The starting design is a helical minibinder of 63 residues, set against a DUF4189 domain-containing protein from Stenotrophomonas.

Target: MRKLVVLALLSALVSCGGSGPKVWRVVAKQGDFHFVEIDERFAGNADVIGRAVADVCKEKRFCFVGVWSSKDRTPSALPMSDDAVATQLASYRQNTSTGLQKLMLKCGRFAGQDESTCFSD

Starting binder: QEKGKSRRQRLQDALDAQDSPEERAELFHKLVAEKGADPLEIVSFEEAASMSAEERVAILVTL

The two are predicted to dock like this:
């Protein structure tokens, strides 16, 4: 009689298998700083990076995000090494008290990038 | 062979040399402003004084 309820429960259990490869993940957090790793297939994709940092910082007042490719070593704590600084793809700063939402991309890593609005070493 | 310090290392050393959290916050705000950004948009002075030097460097290297 209520096989639909059983099927719904089984479907819910099966859907918890959202085990597909993640496009990005938060590796660690230290204070308001989030260390995000993005799959290397998307490391040149500013739109994917923008969605990642927006999701990480959703509903947070202070939120700082660094983004690294999965081909590099994503740091798990501060201070960053020189290698971590050199390989960082993006920096995001959010402060909802001031309205700040600033994504800076590494110069020379993204197509169509304005070099006057990127960061470099 | 002599090695020069990276910019990250020089920023870290400069911030670590300040005697108090307030002096580190003042230096941080100065350095952010020198890069053409508004430091008060990022954090208030009081919030900057509570940040670690390492957190400040993480912001500064991407300005």
């Amino acid at each position: 009689m209520r096989k639909l309820v059983v099927l719904a429960l089984l479907s819910a259990l099966v859907s918890c298998g959202g085990s597909g490869p993640k496009v990005w993940r938060v590796v660690a957090k230290q204070g308001d700083f989030h260390f995000v790793e993005i799959d290397e297939r998307f490391a040149g994709n500013a739109d994917v990076i923008g969605r990642a940092v927006a999701d990480v910082c959703k509903e947070k007042r202070f939120c700082f995000v660094g983004v690294w490719s999965s081909k590099d070593r994503t740091p798990s704590a501060l201070p960053m090494s020189d290698d971590a600084v050199a390989t960082q793809l993006a920096s995001y700063r959010q402060n909802t008290s001031t309205g700040l939402q600033k994504l800076m991309l590494k110069c020379g890593r993204f197509a169509g990038q304005d070099e006057s609005t990127c960061f470099s070493d | 062979q002599e090695k020069g310090k990276s910019r990250r290392q020089r920023l870290q050393d400069a911030l670590d040399a300040q005697d108090s959290p307030e002096e580190r916050a003042e230096l941080f705000h100065k350095l952010v402003a020198e890069k053409g950004a508004d430091p008060l948009e990022i954090v208030s002075f009081e919030e900057a004084a509570s940040m670690s030097a390492e957190e400040r460097v993480a912001i500064l290297v991407t300005l």

In binder helix 1, Arg8 forms a salt bridge with target Asp82, hydrogen-bonds to the target's Met80 backbone and rests on its Val85. The binder loop at Glu41 and Ile42 makes backbone hydrogen bonds to target Asn95 and Thr98, and Glu47 in helix 3 pairs with target Arg61. Helix 4 covers a largely nonpolar target surface that includes Phe33, Phe64 and Leu78.

Every effect comes from comparing predicted complexes, so structures and outcomes alike are computed, not measured. Each mutant is built on the current lead, the best design so far, and judged against it.

Problem. What is the predicted binding consequence of Val43Ala + Glu47Asp + Val61Leu?

Solution. Improvement. Binder Ala43 settles on target Phe62, whereas valine only grazed target Phe64 and Asn95. The shorter Asp47 keeps the salt bridge to target Arg61, and Leu61 still rests on target Val85. Binder Met51 gains target Phe62, and Glu55 bonds to the backbone of target Asp32, despite their like charges, while Thr62 loses a hydrogen bond to target Arg93. Closer packing may explain the gain, though no edit is isolated. This mutant becomes the current lead.

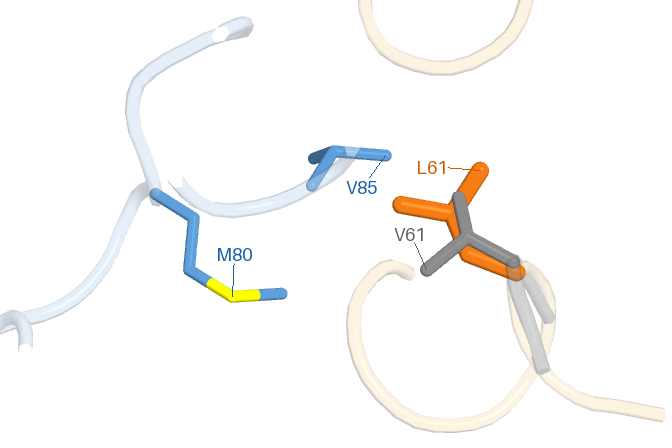
Val61Leu beside target Met80 and Val85, with the old side chain gray, the new one orange and target residues blue. Each close-up shows one of several predicted models, with close polar atoms joined by dashes; some don't hold up in repeat predictions, and the text doesn't count them.

Problem. Is Asp47Glu + Ala58Leu + Ile59Gln predicted to bind more strongly or more weakly?

Solution. Much more weakly, with no reliable placement on the target. Glutamate already served at binder position 47, so suspicion falls on helix 4. Leucine may crowd target Phe33 where alanine fitted, and polar glutamine seems a poor replacement for isoleucine against target Phe64.

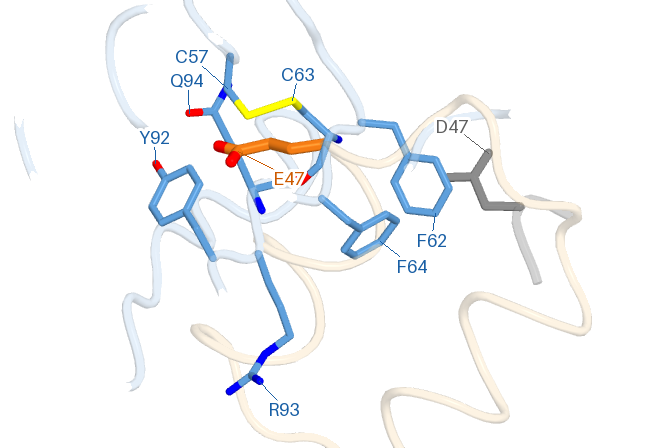
Asp47Glu laid onto the earlier pose, near target Phe62, Phe64 and Arg93.

Problem. Is Asp47Thr + Glu55Arg + Leu61Met expected to hold the target as well as the current lead?

Solution. No, far less well, and its position is uncertain. Threonine cannot replace the binder's salt bridge to target Arg61. The other edits alter side chains that lay against target Leu78 and Val85, so the cause remains open.

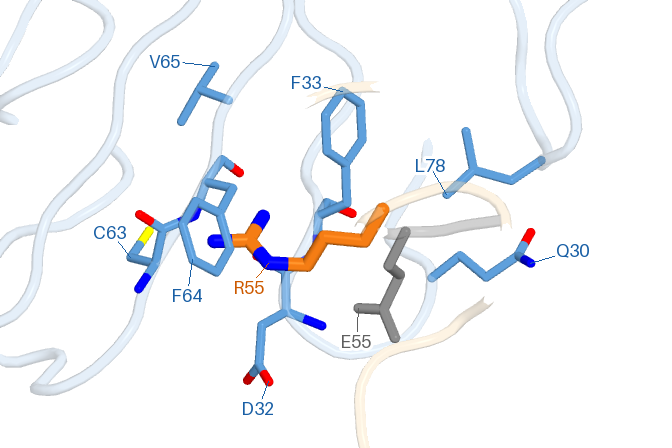
Glu55Arg laid onto the earlier pose, near target Asp32, Phe33 and Leu78.

Problem. Which word describes the predicted effect of Arg8Tyr + Glu41Asp on binding?

Solution. Decline, and a steep one. Binder Tyr8 leans on target Pro79 and Met80 but gives up arginine's salt bridge, hydrogen bond and Val85 contact. Asp41 keeps its backbone bond to target Thr98 but no longer reaches target Leu100. Both losses could matter.

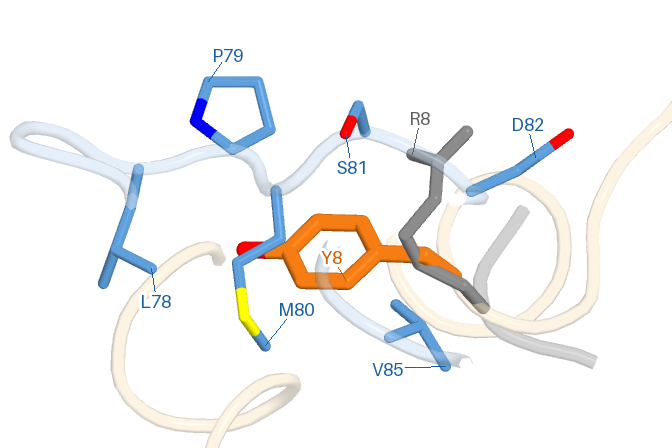
Arg8Tyr among target Pro79, Met80, Asp82 and Val85.

Problem. Stronger or weaker: what is the binding prediction for Arg8Glu?

Solution. Weaker. Binder Glu8 still bonds to the target's Met80 backbone, but loses target Val85 and, being negative, cannot form a salt bridge with target Asp82. The binder's 41–42 loop also loses its backbone bonds, and a new salt bridge from binder Asp38 to target Lys102 does not compensate. This lone edit suggests that arginine helps seat the whole binder.

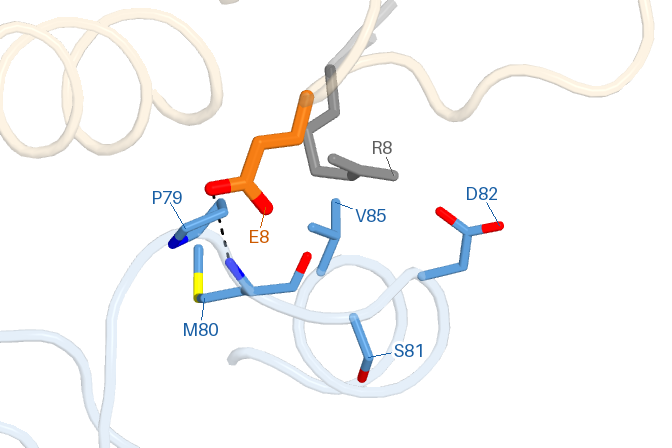
Arg8Glu near target Met80, Asp82 and Val85.

Problem. Does the modelled grip on the target hold up with Leu40Glu?

Solution. Yes, about as well as before. Either side chain at this binder loop position only brushes target Thr98, so the new charge probably has little to act on. The current lead stays.

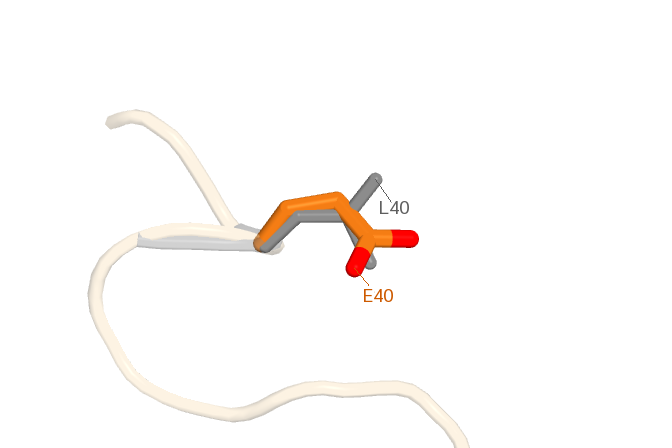
Leu40Glu, with no target residue close enough to draw.

Problem. Sum up the predicted binding effect of Glu54Asp + Leu63Ala.

Solution. Decline, by a wide margin. In helix 4, Asp54 still touches target Leu78 and Pro79. At the binder's tail, leucine lay against target Arg93, which alanine scarcely reaches. That lost packing may contribute, but the contacts hardly explain so large a drop.

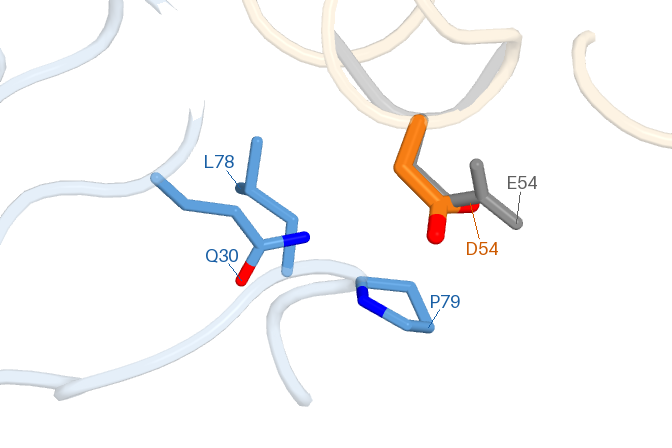
Glu54Asp beside target Gln30, Leu78 and Pro79.

Problem. Does Arg8His + Ile42Tyr give stronger or weaker predicted binding?

Solution. Weaker. Binder His8 keeps the bond to the target's Met80 backbone but loses the Asp82 salt bridge. Ile42 nestled among target Phe64, Arg93 and Leu100, whereas Tyr42 finds no lasting contact, perhaps because its ring is too large. Binder residues 41 and 43 lose contacts too.

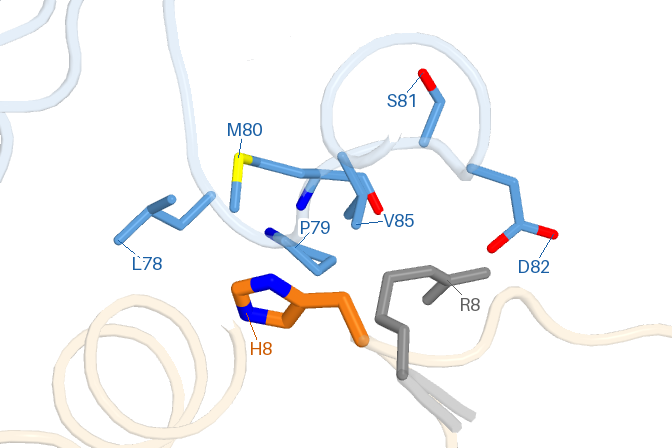
Arg8His near target Leu78, Pro79, Met80 and Asp82.

Problem. Is Ser50Lys + Glu55Ile predicted to hold on as well as the current lead?

Solution. Yes, and even better. Binder position 50, in helix 3, makes no stable target contact before or after. Ile55 gives up the backbone bond to target Asp32, but also removes the like charge beside it, and adds target Phe33 to its Leu78 contact. A nonpolar side chain plausibly suits this patch, although Lys50 may contribute indirectly. This mutant becomes the current lead.

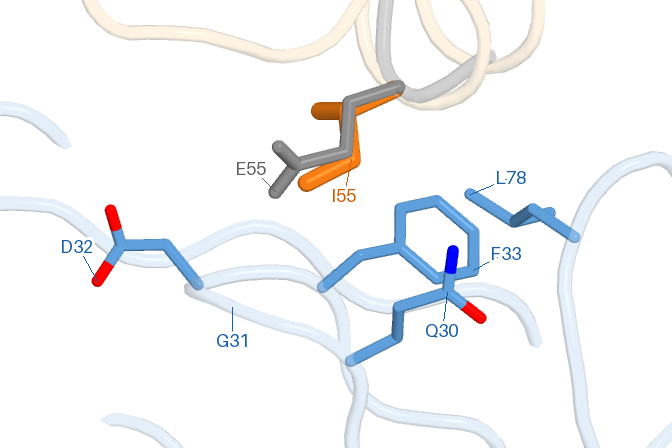
Glu55Ile beside target Asp32, Phe33 and Leu78.

Problem. What does Arg8Lys + Glu54Leu do to predicted binding?

Solution. Decline, a severe one, with no dependable binding arrangement. Lysine keeps the charge but lacks arginine's broad tip, which may be needed to engage target Asp82 and Met80 together. Replacing binder Glu54 beside target Leu78 and Pro79 could equally be responsible.

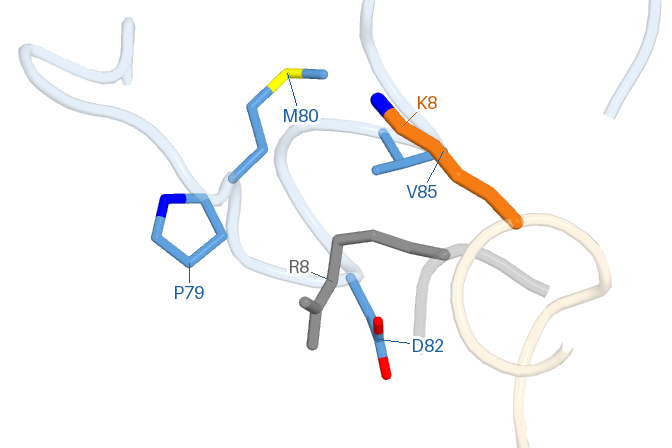
Arg8Lys laid onto the earlier pose, near target Met80, Asp82 and Val85.

Problem. Is binding expected to be stronger or weaker with Leu61Met?

Solution. Neither; about equal. Binder Met61 only skims target Val85, Phe119 and Ser120, and Ser6 loses its bond to target Asp82, while Met51 gains target Phe64. These shifts may cancel, which hints that methionine was not the main trouble in Asp47Thr + Glu55Arg + Leu61Met. The current lead keeps Leu61.

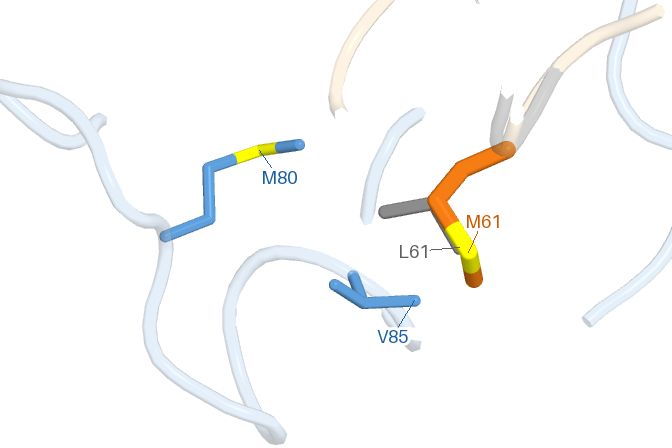
Leu61Met beside target Met80 and Val85.

Problem. In the model, does Leu40Phe + Glu54Lys + Ile59Leu hold the target as firmly as before?

Solution. No, far less firmly, and it finds no convincing position. Binder residue 40 was peripheral, though a ring there could clash. Lys54 reverses the charge beside target Leu78 and Pro79, and Leu59 changes the shape presented to target Phe64. These effects cannot be separated.

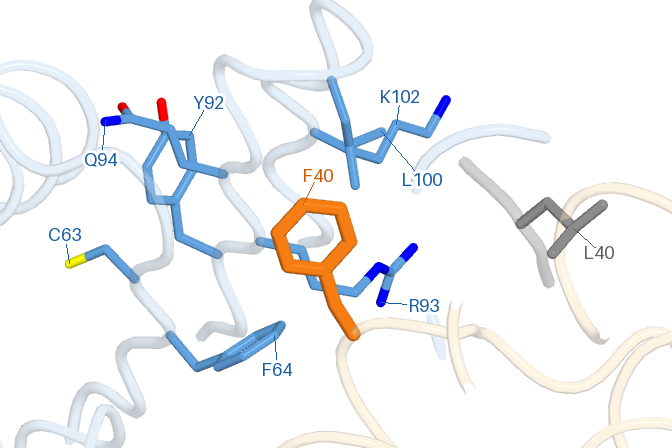
Leu40Phe laid onto the earlier pose, near target Phe64, Arg93 and Leu100.

Problem. Give a verdict on the predicted binding effect of Glu54Asp + Leu63Phe.

Solution. Decline. Binder Asp54 again keeps its contacts, and Phe63 lies against target Arg93, which leucine touches only lightly in the current lead. Binder Thr62 gains a bond to that arginine as Ile42 loses contact with it. The contacts give no clear cause, but both mutants carrying Asp54 fall behind, so the shorter acid is suspect.

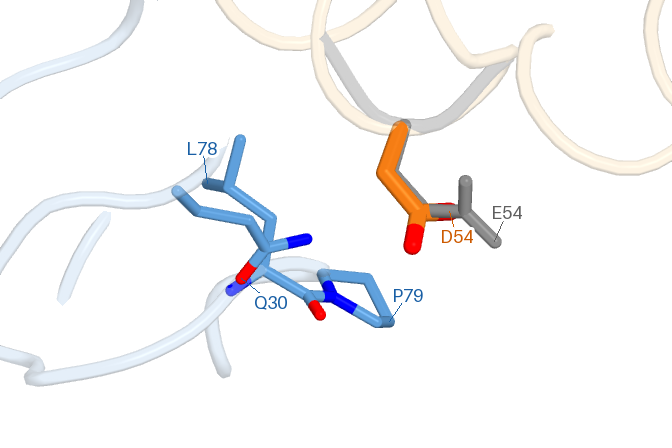
Glu54Asp near target Gln30, Leu78 and Pro79.

Problem. Stronger or weaker: how is Ala43Trp + Ala58Leu predicted to bind?

Solution. Far weaker, with no trustworthy placement. Binder Ala43 sat against target Phe62, and Ala58 against target Phe33 and Leu78. An alanine in direct contact often leaves little spare room, so either larger side chain may push the surfaces apart.

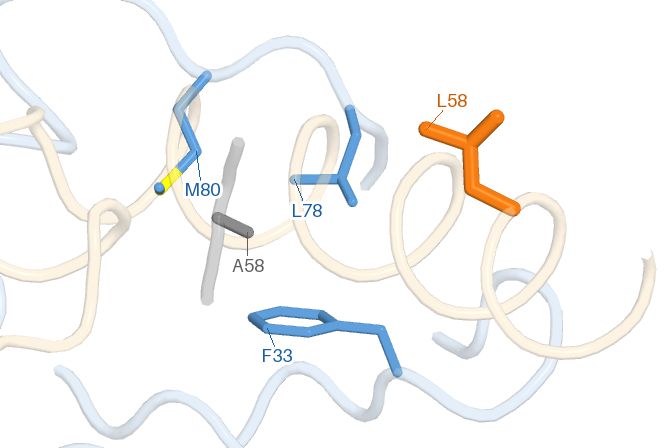
Ala58Leu laid onto the earlier pose, beside target Phe33, Leu78 and Met80.

Problem. Is Arg56Leu expected to keep hold of the target as well as the current lead?

Solution. Yes, and better still. Neither side chain at this helix 4 position makes lasting contact with the target, but binder Met51 now reaches target Phe64. The benefit appears indirect, perhaps through better packing within the binder. This mutant becomes the current lead.

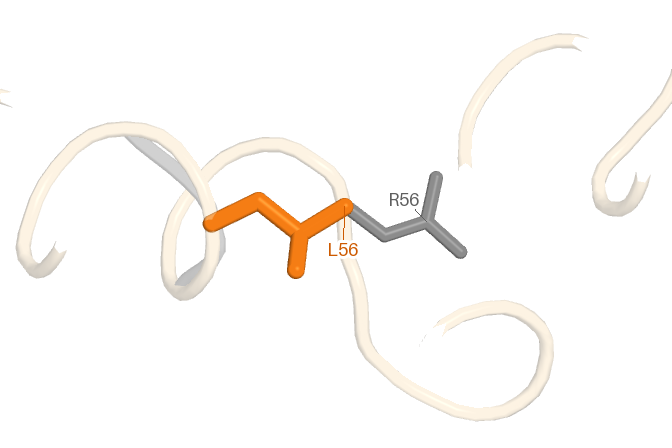
Arg56Leu, with no target residue near enough to show.

Problem. What verdict fits the predicted binding effect of Arg8His + Asp47His?

Solution. Decline. Binder His8 hydrogen-bonds to target Asp82, and His47 still rests on target Phe62, but the salt bridges at both positions disappear, probably because histidine is mostly uncharged. The binder's 41–42 loop loses its backbone bonds, and a new pairing of binder Glu41 with target Arg93 does not make up the difference.

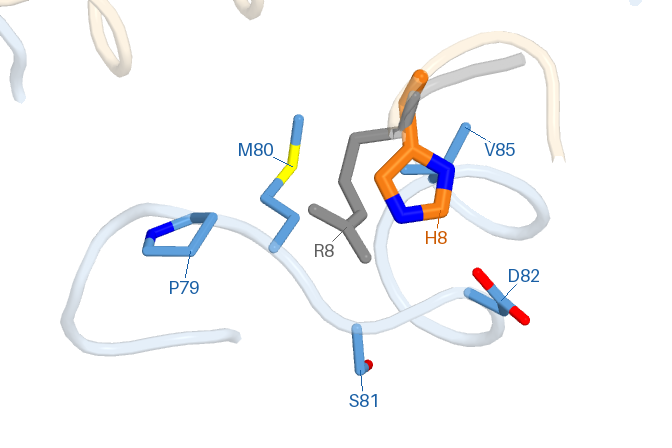
Arg8His beside target Met80, Asp82 and Val85.

Problem. Is Arg8Thr + Leu40Val + Thr62Trp a stronger or weaker binder in the prediction?

Solution. Much weaker. Binder Thr8 loses arginine's polar bonds and only grazes target Val85, while Val40 has no lasting contact. Thr62 bonded to target Ser91 and Arg93; Trp62 instead spreads across target Phe33, Phe35, Phe64 and Trp68, among others. Binder Ile42 loses target Leu100 and Ile55 loses target Phe33, so the new packing may come at the expense of the wider fit.

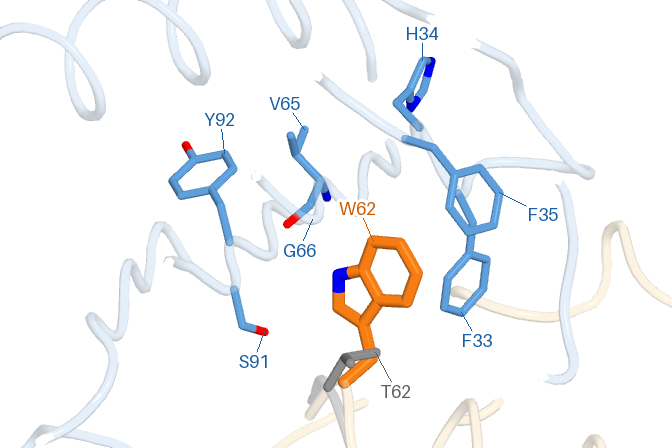
Thr62Trp near target Phe33, Phe35 and Ser91, with the old binder laid onto the new pose.

The best design overall carries Val43Ala + Glu47Asp + Ser50Lys + Glu55Ile + Arg56Leu + Val61Leu. It is predicted to bind far better than the start, with a confidently modelled interface.

Final binder: QEKGKSRRQRLQDALDAQDSPEERAELFHKLVAEKGADPLEIASFEDAAKMSAEILVAILLTL

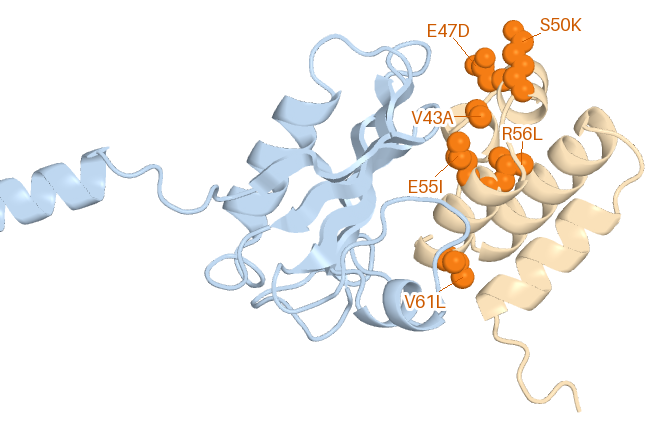
The final complex, with the target pale blue, the binder pale orange and side chains that differ from the start as orange spheres.

For this target, the predictions favor a nonpolar binder face held by salt bridges: arginine at binder position 8 for target Asp82, and an acid at 47 for target Arg61. They favor Met51, Ile55 and Ile59 against the target's Phe33, Phe62, Phe64 and Leu78, small alanines at 43 and 58, and leucine or methionine at 61 near target Val85. The binder's Glu41–Ile42 loop supplies packing and backbone bonds, and Thr62 bonds to target Ser91. Away from the contacts, leucine is preferred to arginine at binder position 56, and position 40 tolerates glutamate.

The predictions discourage replacing binder Arg8, removing the acid at 47, adding bulk at 42, 43, 58 or 62, and altering Glu54, Ile59 or Leu63. Apart from Arg8, these cautions rest wholly on combined edits, so they are less certain for any one position.